# Designing a minibinder against acyl carrier protein

The target is acyl carrier protein from Bacillales.

Target sequence: MHEKIRGFIERHLVTMDEEVELKDDDNIFLLGYVNSLFAMTLIQYLESEFQVVIETEDMEIENFNCVTNIVGLINRKIAV

Starting binder sequence: SMRMRRLIEEALEVVAEDLEKEERGEATIDDIQKDMKLLFHVRELRRAAGKGEEEKIEEALDEIERVLNQ

The two are predicted to dock like this:
Amino acid sequence: MHEKIRGFIERHLVTMDEEVELKDDDNIFLLGYVNSLFAMTLIQYLESEFQVVIETEDMEIENFNCVTNIVGLINRKIAV
Amino acid sequence: SMRMRRLIEEALEVVAEDLEKEERGEATIDDIQKDMKLLFHVRELRRAAGKGEEEKIEEALDEIERVLNQ
């Protein structure tokens, strides 16, 4: 799961600096790696890839701001 | 409807202004979170409108208005 999500984010980096290696706890919004439009692309990817439905209650930036937290969100959505 | 058009236009204008802040490195976490919520509810509004689901349309409009008023 982590590798899929990390790979997806790495394909959408705003900076084209090939020296960036995304760490699972890097805050992708604070570091400027992605922009707010990416958040909707990410949500659509997560829903399709992991067969989950992202809901209004899930729309908190802390759920999406790093790979670790995204995995945590998906695991909570799957467990329901 | 006039309400739907107004709220969508306001939501997209806020997001557009925030994207300019992001390009300058000036956007806050609150700005990004507001943008995420606005874009999410616009997506839900478009889906509900496409299916004629009037309760979901009203719910999405209410959420957009709530976020815009904060």
């Amino acid at each position: 799961m982590h590798e899929k999500i990390r790979g997806f984010i790495e394909r959408h980096l705003v900076t084209m600096d090939e020296e960036v290696e995304l760490k699972d706890d890097d805050n992708i919004f604070l570091l400027g790696y992605v922009n707010s439009l990416f958040a909707m692309t990410l949500i659509q990817y997560l829903e399709s890839e992991f067969q989950v439905v992202i809901e209004t209650e899930d729309m908190e930036i802390e759920n999406f701001n790093c790979v670790t937290n995204i995995v945590g969100l998906i695991n909570r959505k799957i467990a329901v | 409807s006039m309400r739907m058009r107004r709220l969508i236009e306001e939501a997209l204008e806020v997001v557009a202004e925030d994207l300019e802040k992001e390009e300058r490195g000036e956007a806050t976490i609150d700005d990004i979170q507001k943008d995420m919520k606005l874009l999410f509810h616009v997506r839900e509004l478009r889906r509900a409108a496409g299916k004629g689901e009037e309760e979901k349309i009203e719910e999405a409009l209410d959420e957009i208005e709530r976020v815009l008023n904060q």

All structures and binding effects described here come from computer modelling, not measurement.

## Around the target's Thr56 and Ile61

The first step is p.His41Asp, in helix 2 of the binder, where the histidine rests against the target's Thr56. Predicted binding is essentially unchanged, so the starting design stays. The shorter aspartate only grazes Thr56, while contacts appear elsewhere, including one between binder Glu63 and that same threonine. These may offset the loss, or the histidine may contribute little to begin with.

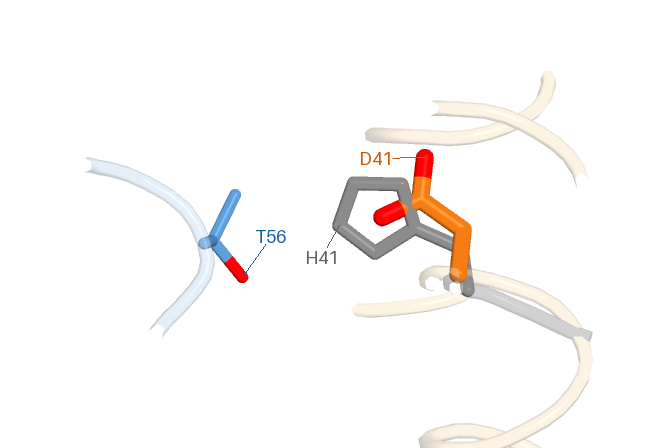
The p.His41Asp site with target Thr56, showing the old side chain in gray, the new one in orange and the target residue in blue. The close-ups each come from a single predicted structure, whose polar contacts are dashed; the text counts only contacts that most of the models share.

Earlier in the same helix, p.Ile32Val trims a side chain that lies against the target's Phe29 and Ile61. This makes no appreciable difference to predicted binding, and isoleucine is retained. Valine keeps both hydrophobic partners and also meets target Ser36. Like isoleucine, it branches at the beta carbon, next to the backbone, so it probably presents a similar shape to this patch.

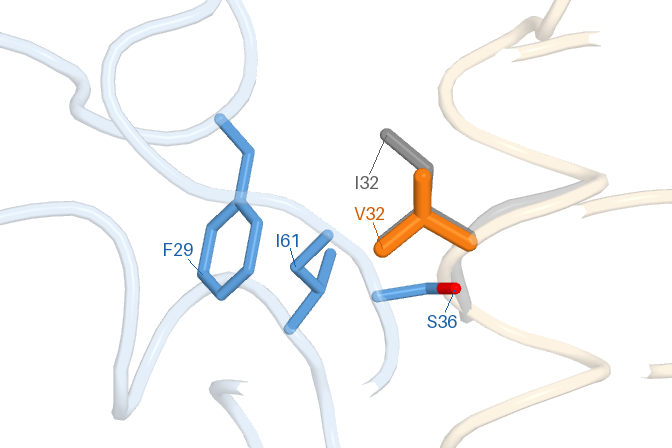
The p.Ile32Val substitution beside target Phe29, Ser36 and Ile61.

In helix 3, p.Glu63Ala removes a charged side chain that has no consistent contact with the target in the starting design. Predicted binding stays about level, and the substitution is not kept. Alanine finds no lasting partner either, which suggests that the position matters little in this design.

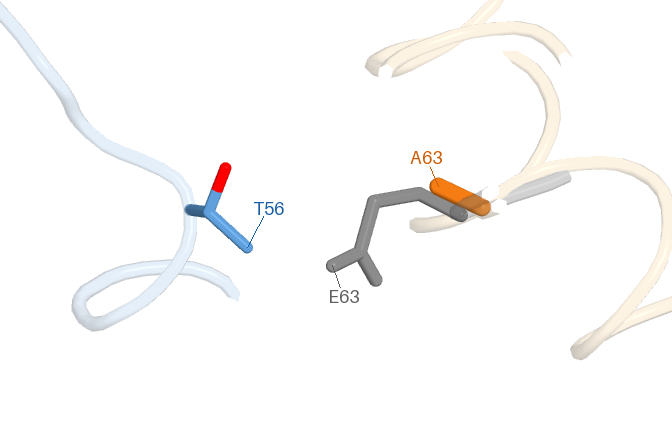
The p.Glu63Ala substitution, shown with target Thr56.

## Near the target's Ser36 and Leu30

The next step, p.Glu22Gln, is in helix 1. The glutamate sits against the target's Asn35 and Ser36 and hydrogen-bonds to both the backbone and the side chain of that serine. Predicted binding is stronger, making this the best design so far.

Glutamine preserves the hydrogen bonds and the Asn35 contact, although it no longer presses as closely on Ser36. No added contact explains the gain. One possibility is that a neutral amide is easier to place at the interface than a carboxylate, because taking a charged group away from water costs more energy.

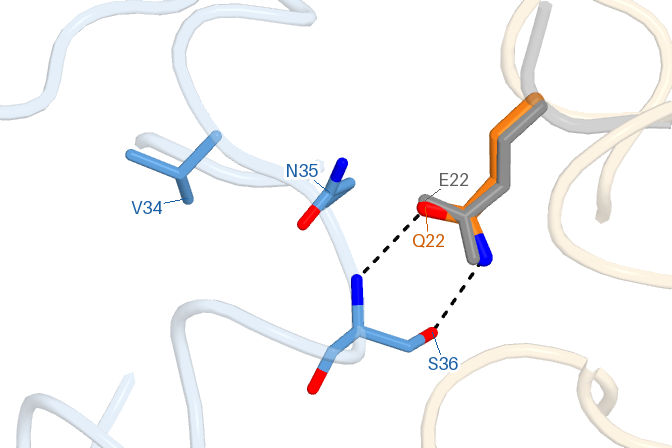
The p.Glu22Gln substitution alongside target Val34, Asn35 and Ser36.

With Gln22 now in the binder, p.Ala27Leu enlarges a residue in the loop between helices 1 and 2, where alanine has no persistent target contact. The result is weaker predicted binding, so alanine stays. Leucine just brushes the target's Ser36, and binder Gln22 loses its hydrogen bonds to that serine, bonding to the backbone of target Val34 instead. The extra bulk seems to disturb a nearby polar interaction while offering little of its own.

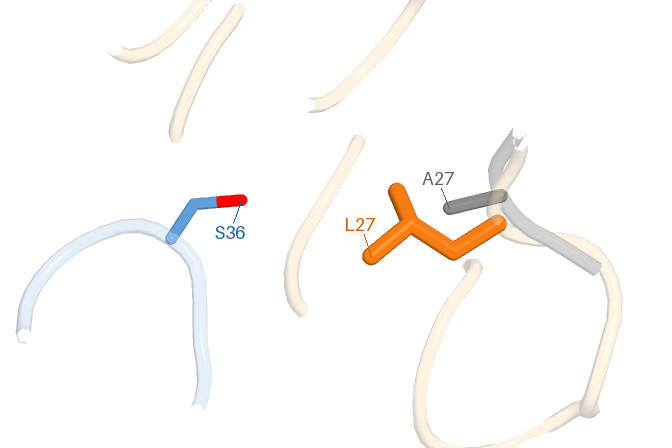
The p.Ala27Leu substitution near target Ser36.

Near the start of helix 2, p.Ile29Glu puts a charged residue in place of a hydrophobic one that touches the target's Leu30 and Ile61. Predicted binding becomes stronger, and Glu29 joins Gln22 in the best design so far.

Glutamate keeps both contacts and adds hydrogen bonds to target Asn27 and Asn65. Elsewhere, binder Gln33 gains a hydrogen bond to target Glu60, while binder Met36 loses touch with target Ile61. The likely advantage is that glutamate suits a mixed surface: its methylene groups can lie against hydrophobic side chains while its carboxylate accepts hydrogen bonds from the asparagine amides.

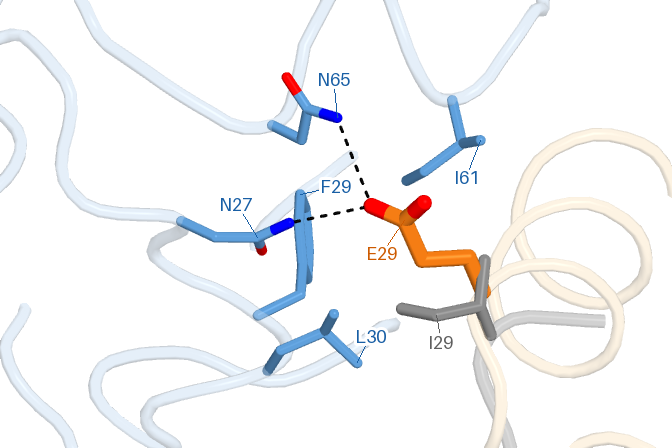
The p.Ile29Glu substitution among target Asn27, Phe29, Leu30, Ile61 and Asn65.

## The surfaces by the target's Met59, Asn35 and Thr56

Farther along helix 2, p.Phe40Leu replaces an aromatic ring that spans the target's Met40, Ile54, Glu55, Thr56 and Met59. With leucine, predicted binding is weaker, and phenylalanine is kept. Of those partners, only Thr56 and Met59 remain. The salt bridge from binder Lys37 to target Glu60 also disappears, as does the hydrogen bond from binder Gln33 to that glutamate. Leucine is hydrophobic too, but apparently cannot cover the surface that a broad, flat ring does.

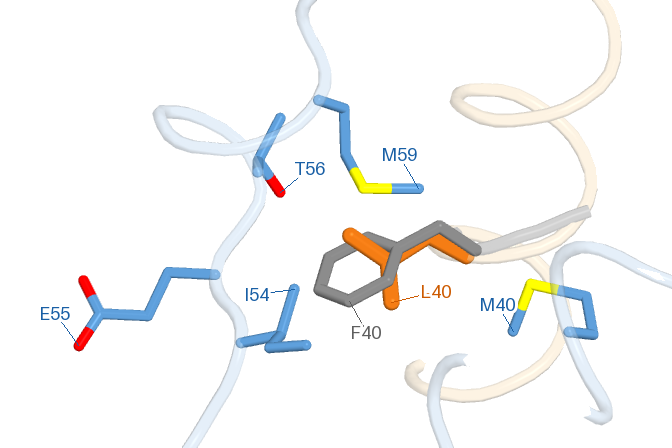
The p.Phe40Leu substitution with target Met40, Ile54, Glu55, Thr56 and Met59.

Back in helix 1, p.Gln22Ser shortens the residue that contacts target Asn35 and hydrogen-bonds to target Ser36. This step weakens predicted binding and is set aside. Serine makes only glancing contact with Asn35 and forms no bond to Ser36, and binder Gln33 also lets go of target Glu60. Since glutamate and glutamine both make the Ser36 bonds, the position probably needs reach as well as polarity.

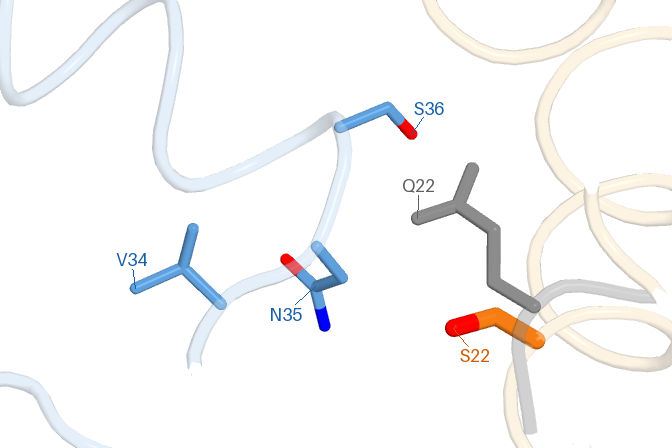
The p.Gln22Ser substitution next to target Val34, Asn35 and Ser36.

The substitution p.Phe40Val puts a small, branched side chain where the ring lies across the target's Met40, Ile54, Glu55, Thr56 and Met59. Predicted binding is much weaker, and the best design so far stands. Valine touches the methionines but misses the whole stretch from Ile54 to Thr56. The penalty exceeds that of leucine in the same design, consistent with a smaller side chain leaving more of this surface uncovered.

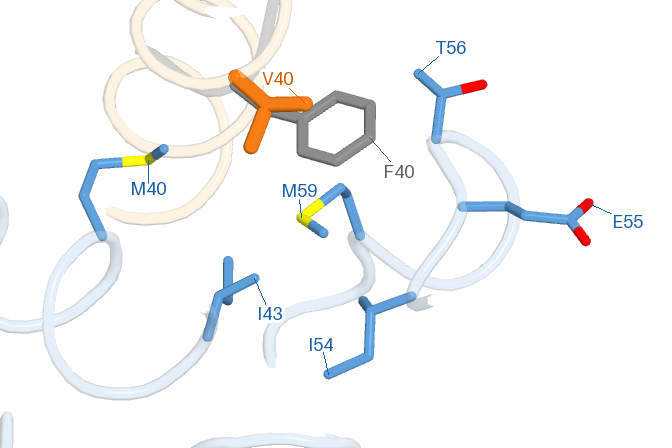
The p.Phe40Val substitution with target Met40, Ile43, Ile54, Glu55, Thr56 and Met59.

One position along, p.His41Gln exchanges the histidine lying against target Thr56 for a flexible amide. Stronger predicted binding follows, so the best design so far now carries Gln22, Glu29 and Gln41.

Glutamine forms a hydrogen bond to Thr56, which neither histidine nor the shorter aspartate does, and this plausibly accounts for the gain. The surroundings adjust too and may contribute. Binder Leu39, Phe40 and Glu63 pick up contacts with target Ser36, Ile43 and Thr56, respectively, while binder Gln33 loses its hydrogen bond to target Glu60 and binder Met36 parts from target Met59.

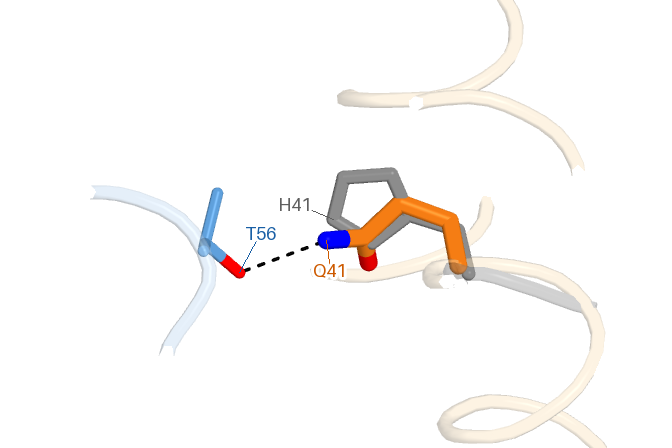
The p.His41Gln substitution beside target Thr56.

## The binder's loop and helix 1

The loop substitution p.Ala27Leu is now made in this updated design, where alanine lightly touches target Leu30. Here predicted binding is much weaker, and alanine again remains. Leucine only skims target Leu30 and Ser36. As before, binder Gln22 trades its bonds to Ser36 for one to the backbone of target Val34, and this time binder Leu39 also loses its Ser36 contact. Seeing the same rearrangement in both designs supports the idea that leucine interferes with this polar site.

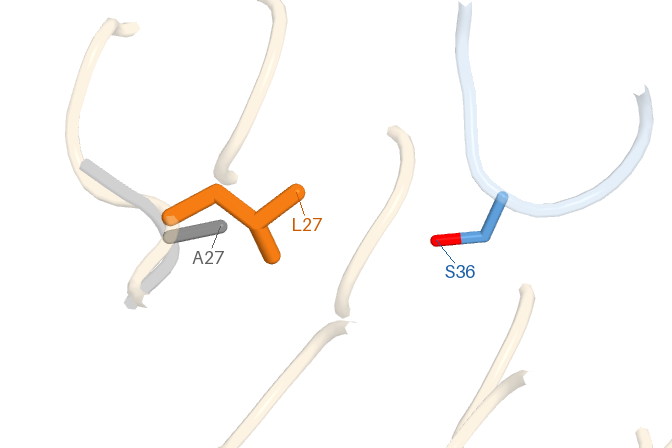
The p.Ala27Leu substitution, shown with target Ser36.

In helix 1, p.Leu19Phe introduces a ring where leucine meets the target's Asn35 and Leu37. Predicted binding comes out weaker, so leucine is retained. Phenylalanine has the same partners, and binder Met36 even regains target Met59, so the contacts do not explain the result. The larger, stiffer side chain may simply fit less comfortably.

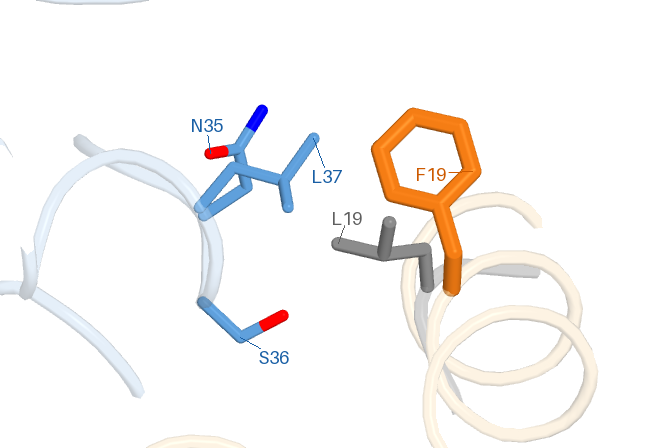
The p.Leu19Phe substitution near target Asn35, Ser36 and Leu37.

## Helix 2 against the target's Phe29 and Met59

The step p.Ile32Leu keeps the size of the side chain that touches target Phe29 and Ile61, but moves its branch point outward. It gives weaker predicted binding and is not adopted. Leucine holds Phe29 but loses Ile61. Among several shifts nearby, binder Met36 picks up Ile61 and binder Glu29 loses its hydrogen bond to target Asn65. Valine keeps both partners at no cost in the starting design, so shape appears to matter more here than volume.

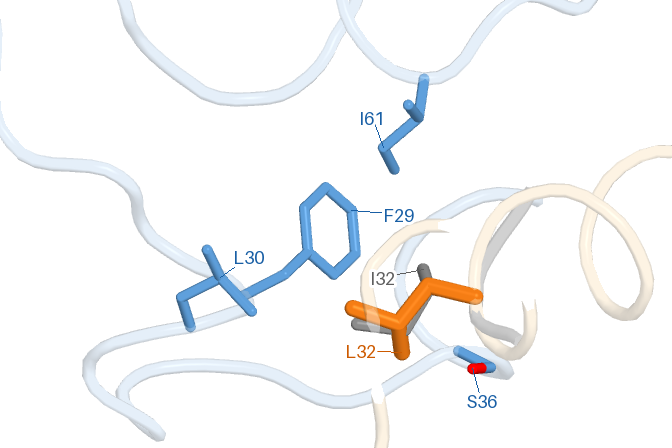
The p.Ile32Leu substitution among target Phe29, Leu30, Ser36 and Ile61.

At the same position, p.Ile32Glu brings a charge to the spot where isoleucine meets target Phe29 and Ile61. Predicted binding is far weaker, and isoleucine stays. Glutamate retains Phe29, loses Ile61 and hydrogen-bonds to the backbone of target Ser36. Meanwhile, binder Gln22 loses its bonds to Ser36, and binder Glu29 its bond to target Asn65.

The new carboxylate probably competes with Gln22 while sitting poorly beside a hydrophobic patch. The same isoleucine-to-glutamate exchange is favorable at binder position 29, where the old contacts survive and asparagines are within reach.

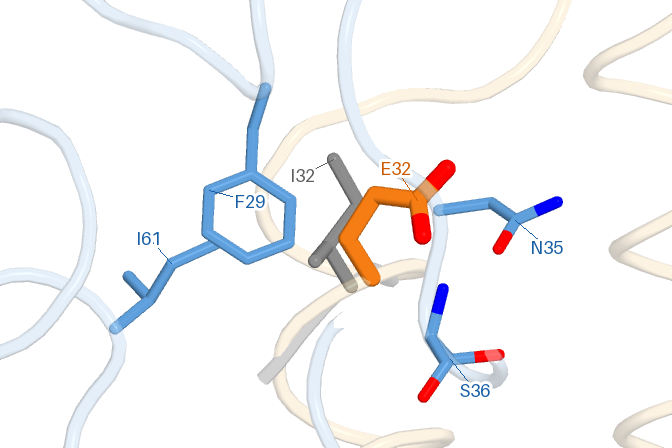
The p.Ile32Glu substitution with target Phe29, Asn35, Ser36 and Ile61.

Next, p.Phe40Leu is repeated with Gln41 present in the binder. The ring now touches target Ile43 as well as Met40, Ile54, Glu55, Thr56 and Met59. This time predicted binding is much weaker, and the ring is kept. Leucine reaches only the methionines, and the losses elsewhere again include the salt bridge between binder Lys37 and target Glu60. The larger penalty may reflect how much more fully phenylalanine is seated in this design.

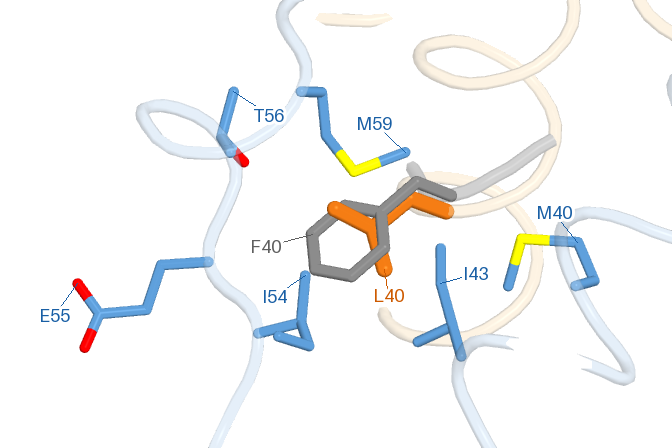
The p.Phe40Leu substitution beside target Met40, Ile43, Ile54, Glu55, Thr56 and Met59.

With p.Ile32Pro, a cyclic residue replaces the isoleucine that contacts target Phe29 and Ile61. Much weaker predicted binding leaves the best design so far unchanged. Proline keeps only Phe29, binder Gln22 loses its hydrogen bonds to target Ser36, and binder Gln33 separates from target Glu60. Like leucine and glutamate, proline fails to hold Ile61. It also restricts the backbone and lacks an amide hydrogen, so it may distort this part of helix 2.

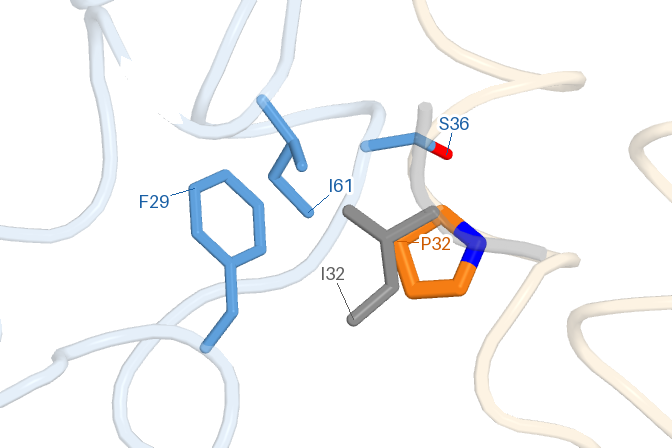
The p.Ile32Pro substitution near target Phe29, Ser36 and Ile61.

The substitution p.Phe40Asp places a short, acidic side chain where the ring covers target Met40, Ile43, Ile54, Glu55, Thr56 and Met59. Predicted binding is far weaker, so phenylalanine remains. Aspartate hydrogen-bonds to Thr56 and touches Met59 but gives up the other partners. That bond probably cannot repay the lost packing and the cost of bringing a charge onto a largely hydrophobic surface.

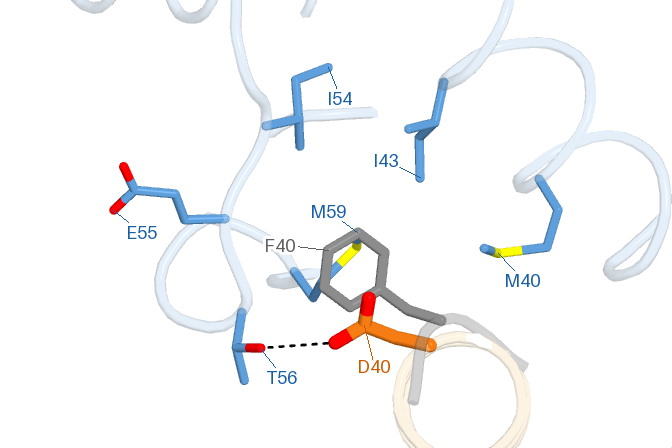
The p.Phe40Asp substitution with target Met40, Ile43, Ile54, Glu55, Thr56 and Met59.

## The whole interface

The best design overall combines p.Glu22Gln, p.Ile29Glu and p.His41Gln. Its predicted binding is much stronger than that of the starting design, and its interface is modelled with confidence.

Final binder sequence: SMRMRRLIEEALEVVAEDLEKQERGEATEDDIQKDMKLLFQVRELRRAAGKGEEEKIEEALDEIERVLNQ

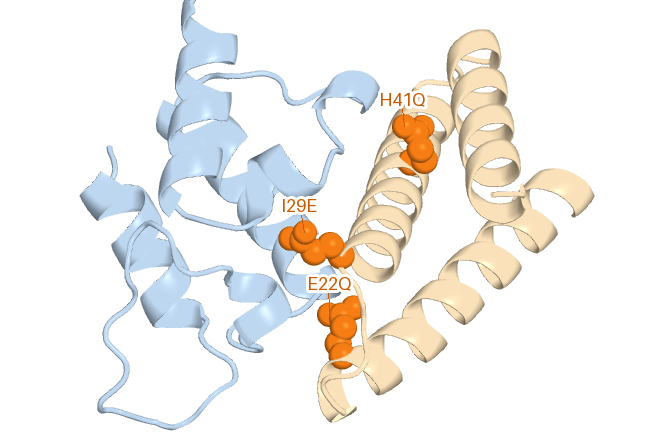
The final complex, with the target in pale blue, the binder in pale orange and the side chains that differ from the start as orange spheres.

The predictions favor a binder whose helix 2 carries most of the interface, anchored by well-fitted hydrophobic residues. Position 40 does best with phenylalanine, whose ring stretches from the target's Met40 and Ile43 to Met59. Position 32 favors a beta-branched hydrophobic residue, isoleucine or valine, that touches both target Phe29 and Ile61.

Around these anchors, the predictions favor polar side chains long enough to reach their partners: binder Gln22 for target Ser36, binder Glu29 for target Asn27 and Asn65, and binder Gln41 for target Thr56. The modelled interface also includes salt bridges from binder Lys37 and Arg43 to target Glu60 and Glu47, respectively, along with hydrogen bonds from binder Gln33 and Asp35 and packing by binder Met36 and Leu39, though no step tests these positions.

The changes to avoid in the binder, according to the predictions, are smaller side chains at position 40, leucine, glutamate or proline at 32, serine at 22, and added bulk such as phenylalanine at 19 or leucine at 27. A new contact deserves particular caution when it costs binder Gln22 its hydrogen bonds to the target's Ser36.